Interviewer: Which surface does this minibinder cover on FK506-binding protein 1 from Aspergillus oryzae?

The target sequence is: MGVERKIITRGSGPSPASGDKVSIHYTGWIYDPKKANKGFQGKQFDSSRSPGRGPLVVNIGQGKVIKGWDEGVMQMSLGEKSTLTITPDYGYGDKAAGKIPANSTLIFEVELLKIN

The starting binder is: MSRRERLKVKILRVIRMILHVAYEGSDDQAELQEIGLKAVSVAEEYRRLMGLGPSEFEEAFLRSVGSMSVEELRKNLLAFYFYLRDHYERLSQ

Modelled complex:
């Protein structure tokens, strides 16, 4: 499966529909098989939680973000915090993308803060 | 204003363009291409300032930008968003 979701904190509200605007906090890492005791979190490549930043607002389910986000975030409920583990085919594939190496599995910790 | 500060301003401007098209939902291919080219431009300036060599990511984007679909352009703009956020943070240290 291209995206695996593991709930950290359950939400209590609705899930986003395709085309919804969502506000999310995220932190992203490269998967590292040597970091099993850290949930395989390797090198962090970005976080919306860094000082001076805020949530990211995107349209979901419309191919405006990577496929793992489109599918993974749409399964989340409002208020949920989850880990999304995204295989390369649901991420950036066989091409490097910024600091993300080619053929990277990605780990995102995502918190769904707002729908619309 | 220093070279670092001027570059930070340029980077933030491109980041805001990326956020605008992500929020607005624009499917204007030419606009998305232009923003991507601006992202490469500021990223190249960053590499020059920091004494870094070529970027495979930037080069691959330049080779393909003219033939990218809207979906591919948006995926690349998200990658540039992460990339430029990292650059901005490093310039602030």
């Amino acid at each position: 499966m291209g995206v695996e979701r593991k709930i950290i904190t359950r939400g209590s509200g609705p899930s986003p529909a395709s085309g919804d605007k969502v506000s999310i906090h995220y932190t992203g890492w490269i998967y590292d098989p040597k970091k099993a005791n850290k949930g395989f979190q390797g090198k962090q490549f970005d976080s919306s939680r860094s000082p001076g930043r805020g949530p990211l607002v995107v349209n979901i389910g419309q191919g405006k973000v990577i496929k793992g986000w489109d599918e993974g975030v749409m399964q989340m409920s409002l208020g949920e915090k989850s880990t999304l583990t995204i295989t390369p085919d649901y991420g950036y594939g066989d091409k490097a993308a910024g600091k993300i190496p080619a053929n990277s599995t990605l780990i995102f910790e995502v918190e769904l803060l707002k729908i619309n | 204003m220093s070279r670092r500060e001027r570059l930070k301003v340029k980077i933030l401007r491109v980041i805001r363009m990326i956020l605008h098209v992500a929020y607005e939902g624009s499917d204007d291919q030419a606009e998305l291409q232009e923003i991507g080219l601006k992202a490469v431009s500021v990223a190249e300036e960053y590499r020059r300032l920091m004494g870094l060599g070529p970027s495979e990511f930037e080069e691959a984007f330049l080779r393909s930008v003219g033939s990218m679909s809207v979906e591919e352009l948006r995926k690349n703009l998200l990658a540039f968003y992460f990339y430029l956020r990292d650059h901005y943070e490093r310039l602030s240290q």

Designer: It covers a pocket of aromatic and aliphatic side chains, bordered by strands and by loops carrying lysine and arginine. The binder's fourth helix lies across it, while its first and third helices meet the edges. Every structure and effect described here comes from a computed prediction, with nothing measured.

Interviewer: Each trial mutates the reference, the best binder so far. What does A22N do?

Designer: Predicted binding is far weaker. Ala22, in the binder's first helix, only grazes target Val58 and Asn59, and with asparagine the binder has no reliable placement. Such light contacts do not explain so large a loss.

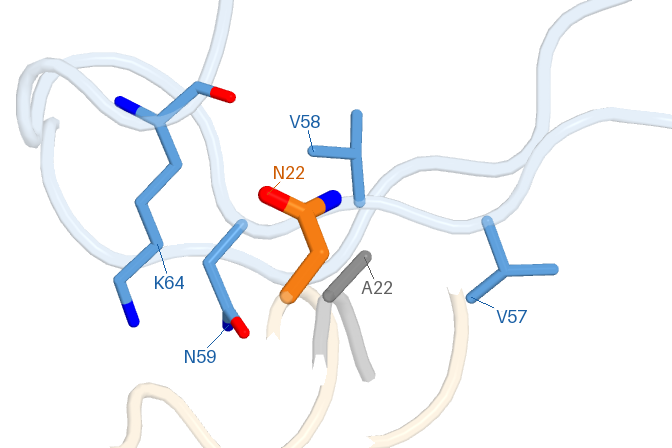
A22N near target Val57, Val58, Asn59 and Lys64, with the old side chain gray, the new one orange and target residues blue. These views use one predicted model apiece and draw its polar contacts as dashes; the discussion ignores those that don't recur across predictions.

Interviewer: What about R74S with Y81H?

Designer: The pair is strongly disfavored by the calculation. On the binder's fourth helix, Arg74 rests against target Lys64 despite their like charges, while Tyr81 lies on target Leu56 and hydrogen bonds to target Arg53. The mutant finds no dependable pose, and this trial cannot divide the blame.

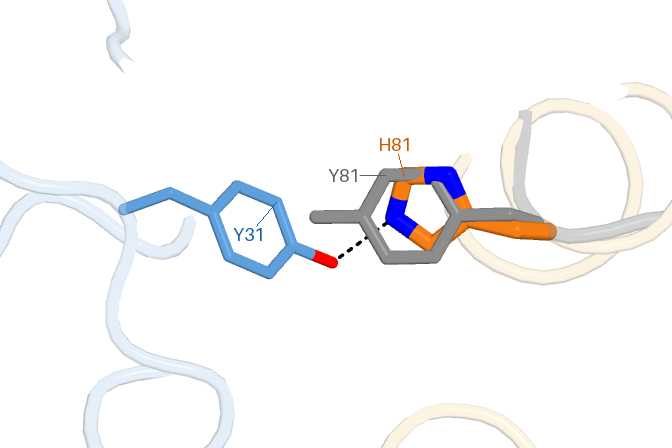
Y81H with target Tyr31, the old binder laid onto the new pose.

Interviewer: And G25Y, E71L and R90E together?

Designer: Computed binding goes down sharply. In the reference, the backbone of loop residue Gly25 hydrogen bonds to target Lys64, Glu71 brushes target Gly63, and Arg90 sits near target Lys43 and Lys99. The mutant's placement is uncertain. Tyrosine might distort a loop suited to glycine, but no mutation is isolated.

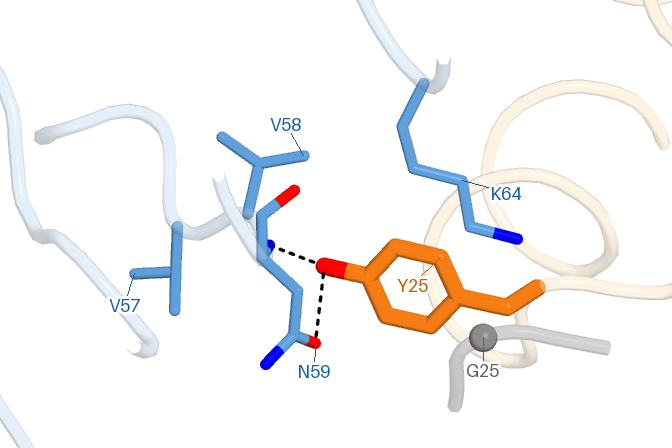
G25Y beside target Val57, Val58, Asn59 and Lys64.

Interviewer: What happens with Y81H alone?

Designer: It is predicted to bind far more weakly, again without a trustworthy pose. Histidine is shorter and more polar than tyrosine, so it probably covers target Leu56 poorly. This mutation could account for the earlier pair's loss, leaving the effect of R74S open.

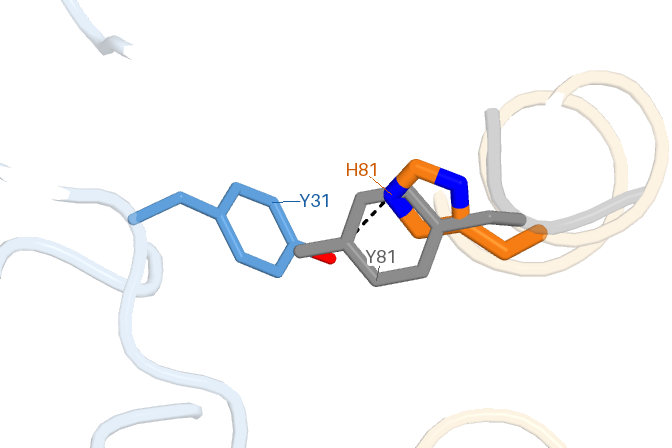
Y81H and target Tyr31, with the old binder superimposed on the new pose.

Interviewer: How do A22L and R85W fare?

Designer: Computed binding goes up greatly, and both enter the reference. Leu22 settles against target Val58, which alanine only grazes, and forms a hydrogen bond between its backbone and that of target Asn59. On the fourth helix, Trp85 keeps arginine's contact with target Arg53 without the like charge, and an aromatic ring suits a positive neighbor. Either mutation may drive the gain, which comes despite lost hydrogen bonds from Gly25 to target Lys64 and from Tyr81 to target Arg53.

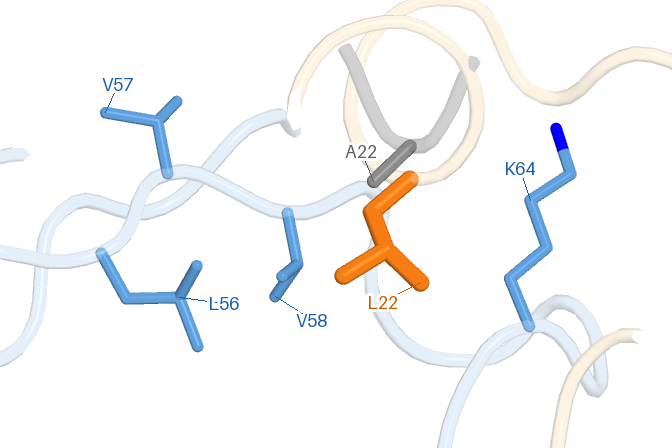
A22L among target Leu56, Val57, Val58 and Lys64.

Interviewer: What if those positions then take L22E and W85Q?

Designer: Predicted binding is about the same, so the reference stands. Glu22 still lies against target Val58 and hydrogen bonds with target Asn59, while Gln85 touches target Arg53 and adds a hydrogen bond to it. Binder Asp27 also gains a salt bridge to target Lys64. Polar contacts can apparently stand in here, at least in combination.

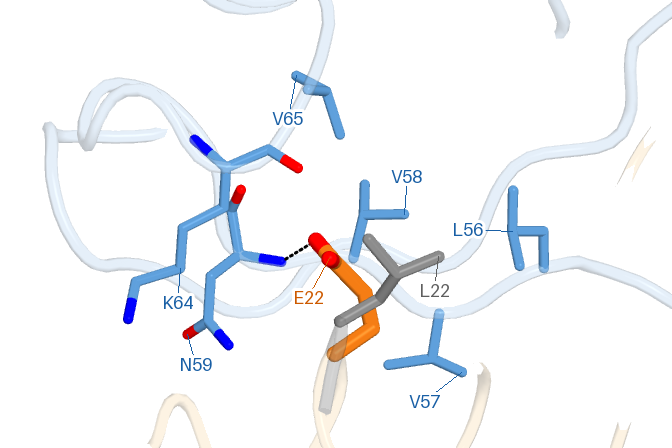
L22E with target Leu56, Val57, Val58, Asn59, Lys64 and Val65.

Interviewer: What does the charge reversal E71K do?

Designer: The calculation has no real preference, and Glu71 stays. Either side chain on this part of the fourth helix merely skims target Gly63, which probably explains why charge matters little. Binder Leu22 loses its backbone bond to target Asn59, while binder Tyr23 gains one to target Lys21.

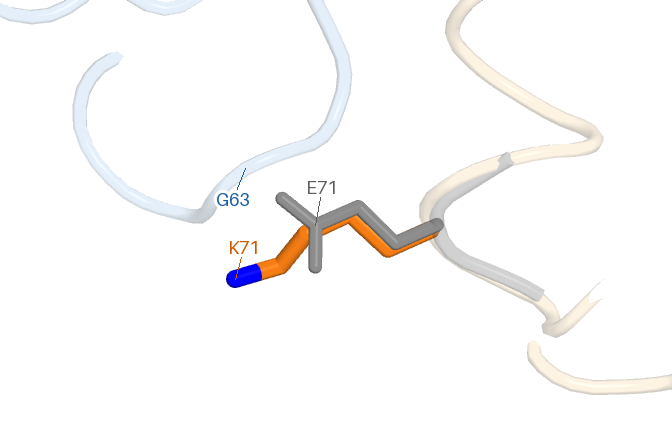
E71K next to target Gly63.

Interviewer: And F57I, in the third helix?

Designer: It is expected to hurt badly. Phe57 covers Ala97 and Gly98 in a target loop, whereas isoleucine reaches only Gly98. Binder Tyr83 and Asp86 also stop packing against target Gly98 and Lys99, respectively. The broad, flat ring seems to help seat that whole loop against the binder.

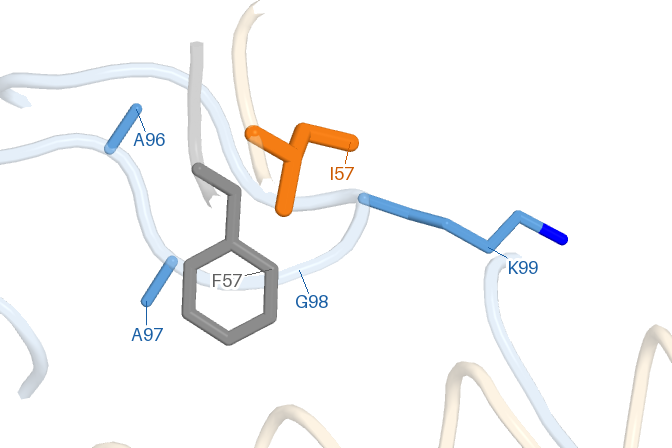
F57I beside target Ala96, Ala97, Gly98 and Lys99.

Interviewer: How does W85Y compare?

Designer: Predicted binding is weaker. Tyrosine still lies against target Arg53, and binder Tyr81 regains its hydrogen bond to that arginine, but this is not enough. Tryptophan's larger ring may offer the flat, charged end of arginine a better surface.

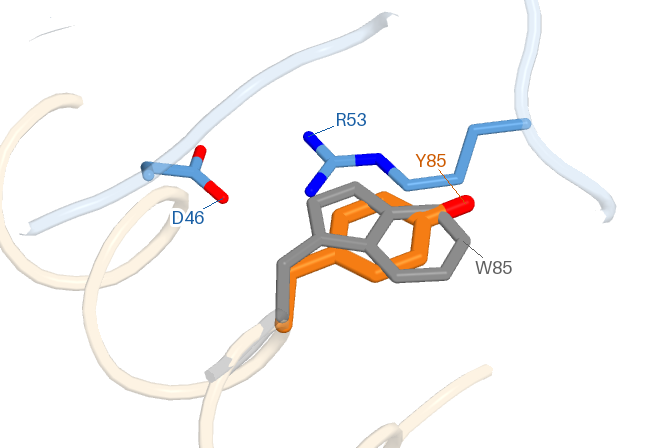
W85Y with target Asp46 and Arg53.

Interviewer: What about L19V with W85M?

Designer: Computed binding goes down. Position 19, in the first helix, stays peripheral: leucine brushes target Leu56, and valine brushes Val57 as well. Met85 keeps contact with target Arg53, but binder Glu89 loses its salt bridge to that residue. Losing the ring is a plausible cause, though the two mutations are not separated.

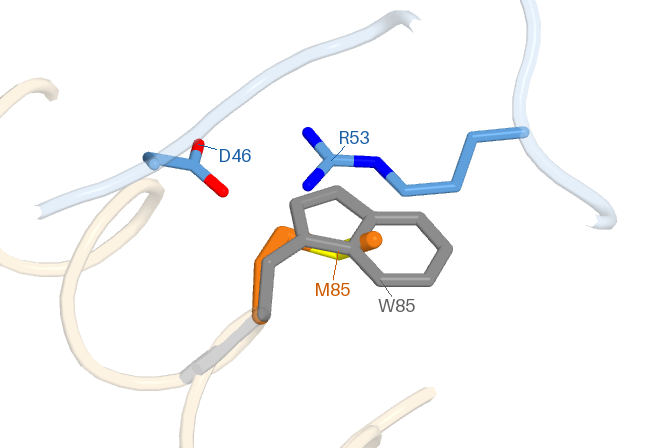
W85M near target Asp46 and Arg53.

Interviewer: And Y23A combined with W85Y?

Designer: Computed binding holds level, and neither is kept. Tyr23, in the first helix, leans on target Lys21 and Val57. Alanine retains only Val57, and binder Glu24 gains a salt bridge to Lys21. Tyr85 stays against target Arg53. Since W85Y alone is disfavored, Y23A appears to offset its cost.

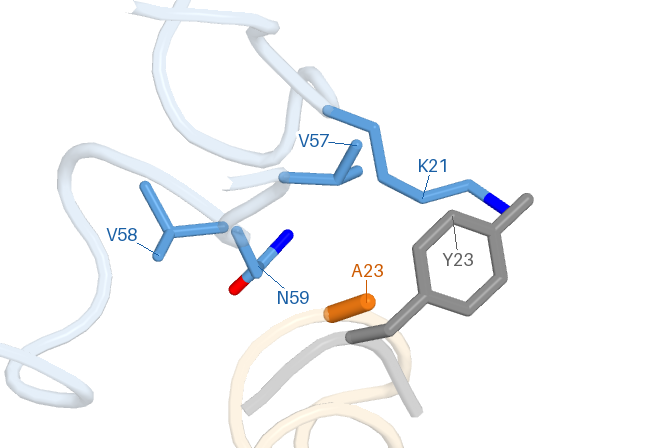
Y23A with target Lys21, Val57, Val58 and Asn59.

Interviewer: What comes of K75I?

Designer: It is expected neither to help nor to hurt, so Lys75 remains. Isoleucine keeps this fourth-helix position's backbone hydrogen bond to target Tyr92 and adds packing against target Val65, Ile66 and Tyr92. That looks like a good nonpolar match, and the contacts do not explain the lack of gain.

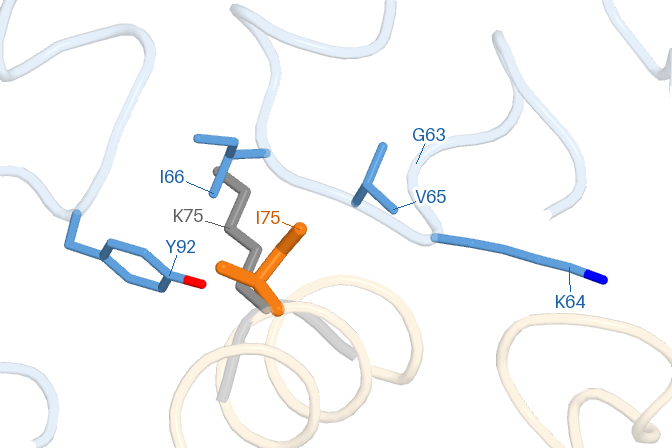
K75I among target Gly63, Lys64, Val65, Ile66 and Tyr92.

Interviewer: How about Y81I, F82M and R90W?

Designer: That variant is predicted to bind far more weakly, with no credible placement. In the reference, Tyr81 covers target Leu56, and Phe82 sits in the pocket formed by target Tyr26, Phe45, Asp46, Trp69 and Phe108. Arg90 merely lies near the like charge of target Lys99. Removing two neighboring rings from the core is the likeliest cause, although the individual costs are unknown.

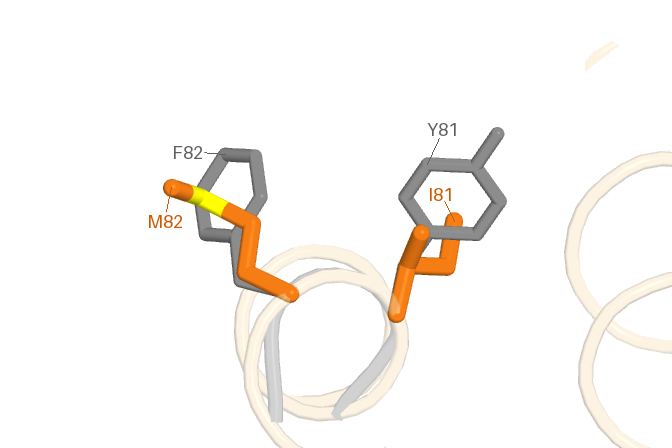
F82M and Y81I, with the old binder laid onto the new pose.

Interviewer: What do R74E, W85Y and E89K do together?

Designer: Predicted binding is essentially unchanged, and the reference stays. Glu74 replaces a like-charge pairing with a salt bridge to target Lys64, and Tyr85 still meets target Arg53. Lys89 has no stable partner, giving up glutamate's salt bridge to Arg53 and hydrogen bond to target Ser50. A gain at position 74 may balance losses at the others.

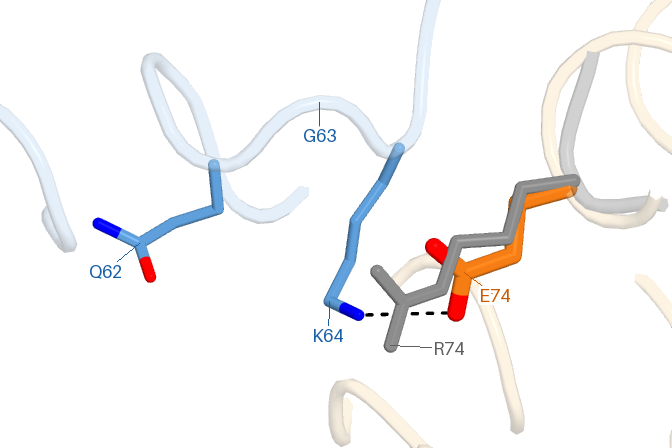
R74E beside target Gln62, Gly63 and Lys64.

Interviewer: What about Y23A by itself?

Designer: It is favored by the calculation and joins the reference. As before, Ala23 keeps contact with target Val57 and releases target Lys21, which pairs with binder Glu24. The bulky tyrosine may obstruct that salt bridge, so a smaller side chain lets its neighbor contribute.

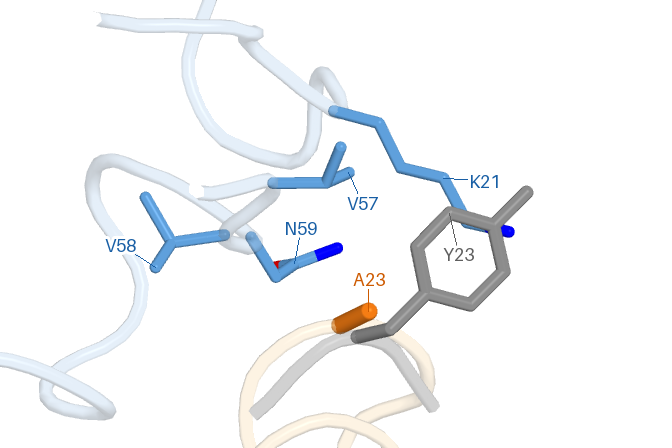
Y23A near target Lys21, Val57, Val58 and Asn59.

Interviewer: And L19E, R74S and D86G?

Designer: This variant is predicted to bind much more tightly, and all three are kept. Glu19, like leucine, only skims target Leu56 and Val57. Ser74 stays against target Lys64, sheds arginine's like charge and hydrogen bonds to the lysine's backbone. That lysine also gains a salt bridge with binder Asp27 and packing from binder Val70. Gly86 gives up aspartate's salt bridge and packing with target Lys99. The better fit around Lys64 is a reasonable explanation, but no single mutation can take the credit.

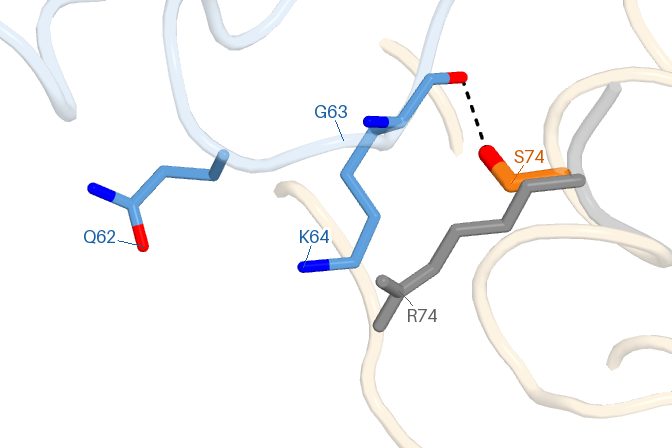
R74S with target Gln62, Gly63 and Lys64.

Interviewer: Which design comes out best overall?

Designer: That one, carrying L19E, A22L, Y23A, R74S, R85W and D86G. Its predicted binding is far stronger than the starting binder's, and its interface is modelled with confidence.

Its sequence is: MSRRERLKVKILRVIRMIEHVLAEGSDDQAELQEIGLKAVSVAEEYRRLMGLGPSEFEEAFLRSVGSMSVEELSKNLLAFYFYLWGHYERLSQ

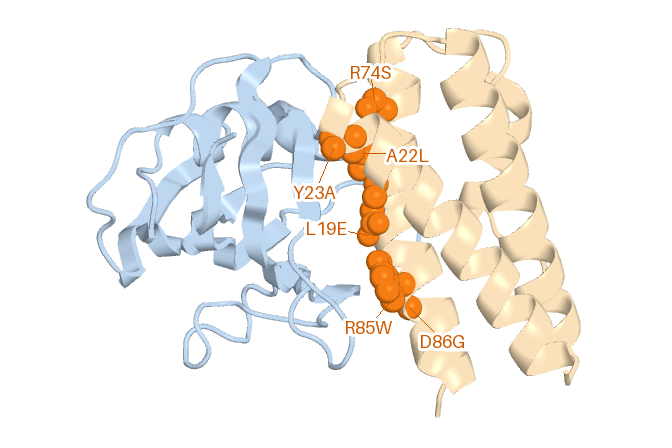
The whole final complex, with the target pale blue, the binder pale orange and side chains that differ from the start as orange spheres.

Interviewer: So what does this target want from a binder?

Designer: The predictions favor an aromatic core: binder Phe82 in the pocket, Tyr81 over target Leu56, and Phe57 against target Ala97 and Gly98. Alongside them, binder Leu78 meets target Val65 and Trp69, and the backbone at binder positions 75 and 79 hydrogen bonds to target Tyr92.

Around the rim, they favor accommodating the target's positive charges. Tryptophan at binder position 85 suits target Arg53, although glutamine does comparably when paired with Glu22. The best design places neutral Ser74 and acidic Asp27 by target Lys64, and small Ala23 beside Glu24, which reaches target Lys21. At binder position 22, leucine or glutamate fits the strand around target Val58.

The predictions argue against histidine at binder position 81, isoleucine at 57 and asparagine at 22, and probably against arginine facing the basic rim at 74 or 85. Reversing the charge at 71 or adding nonpolar contact at 75 brings no computed benefit.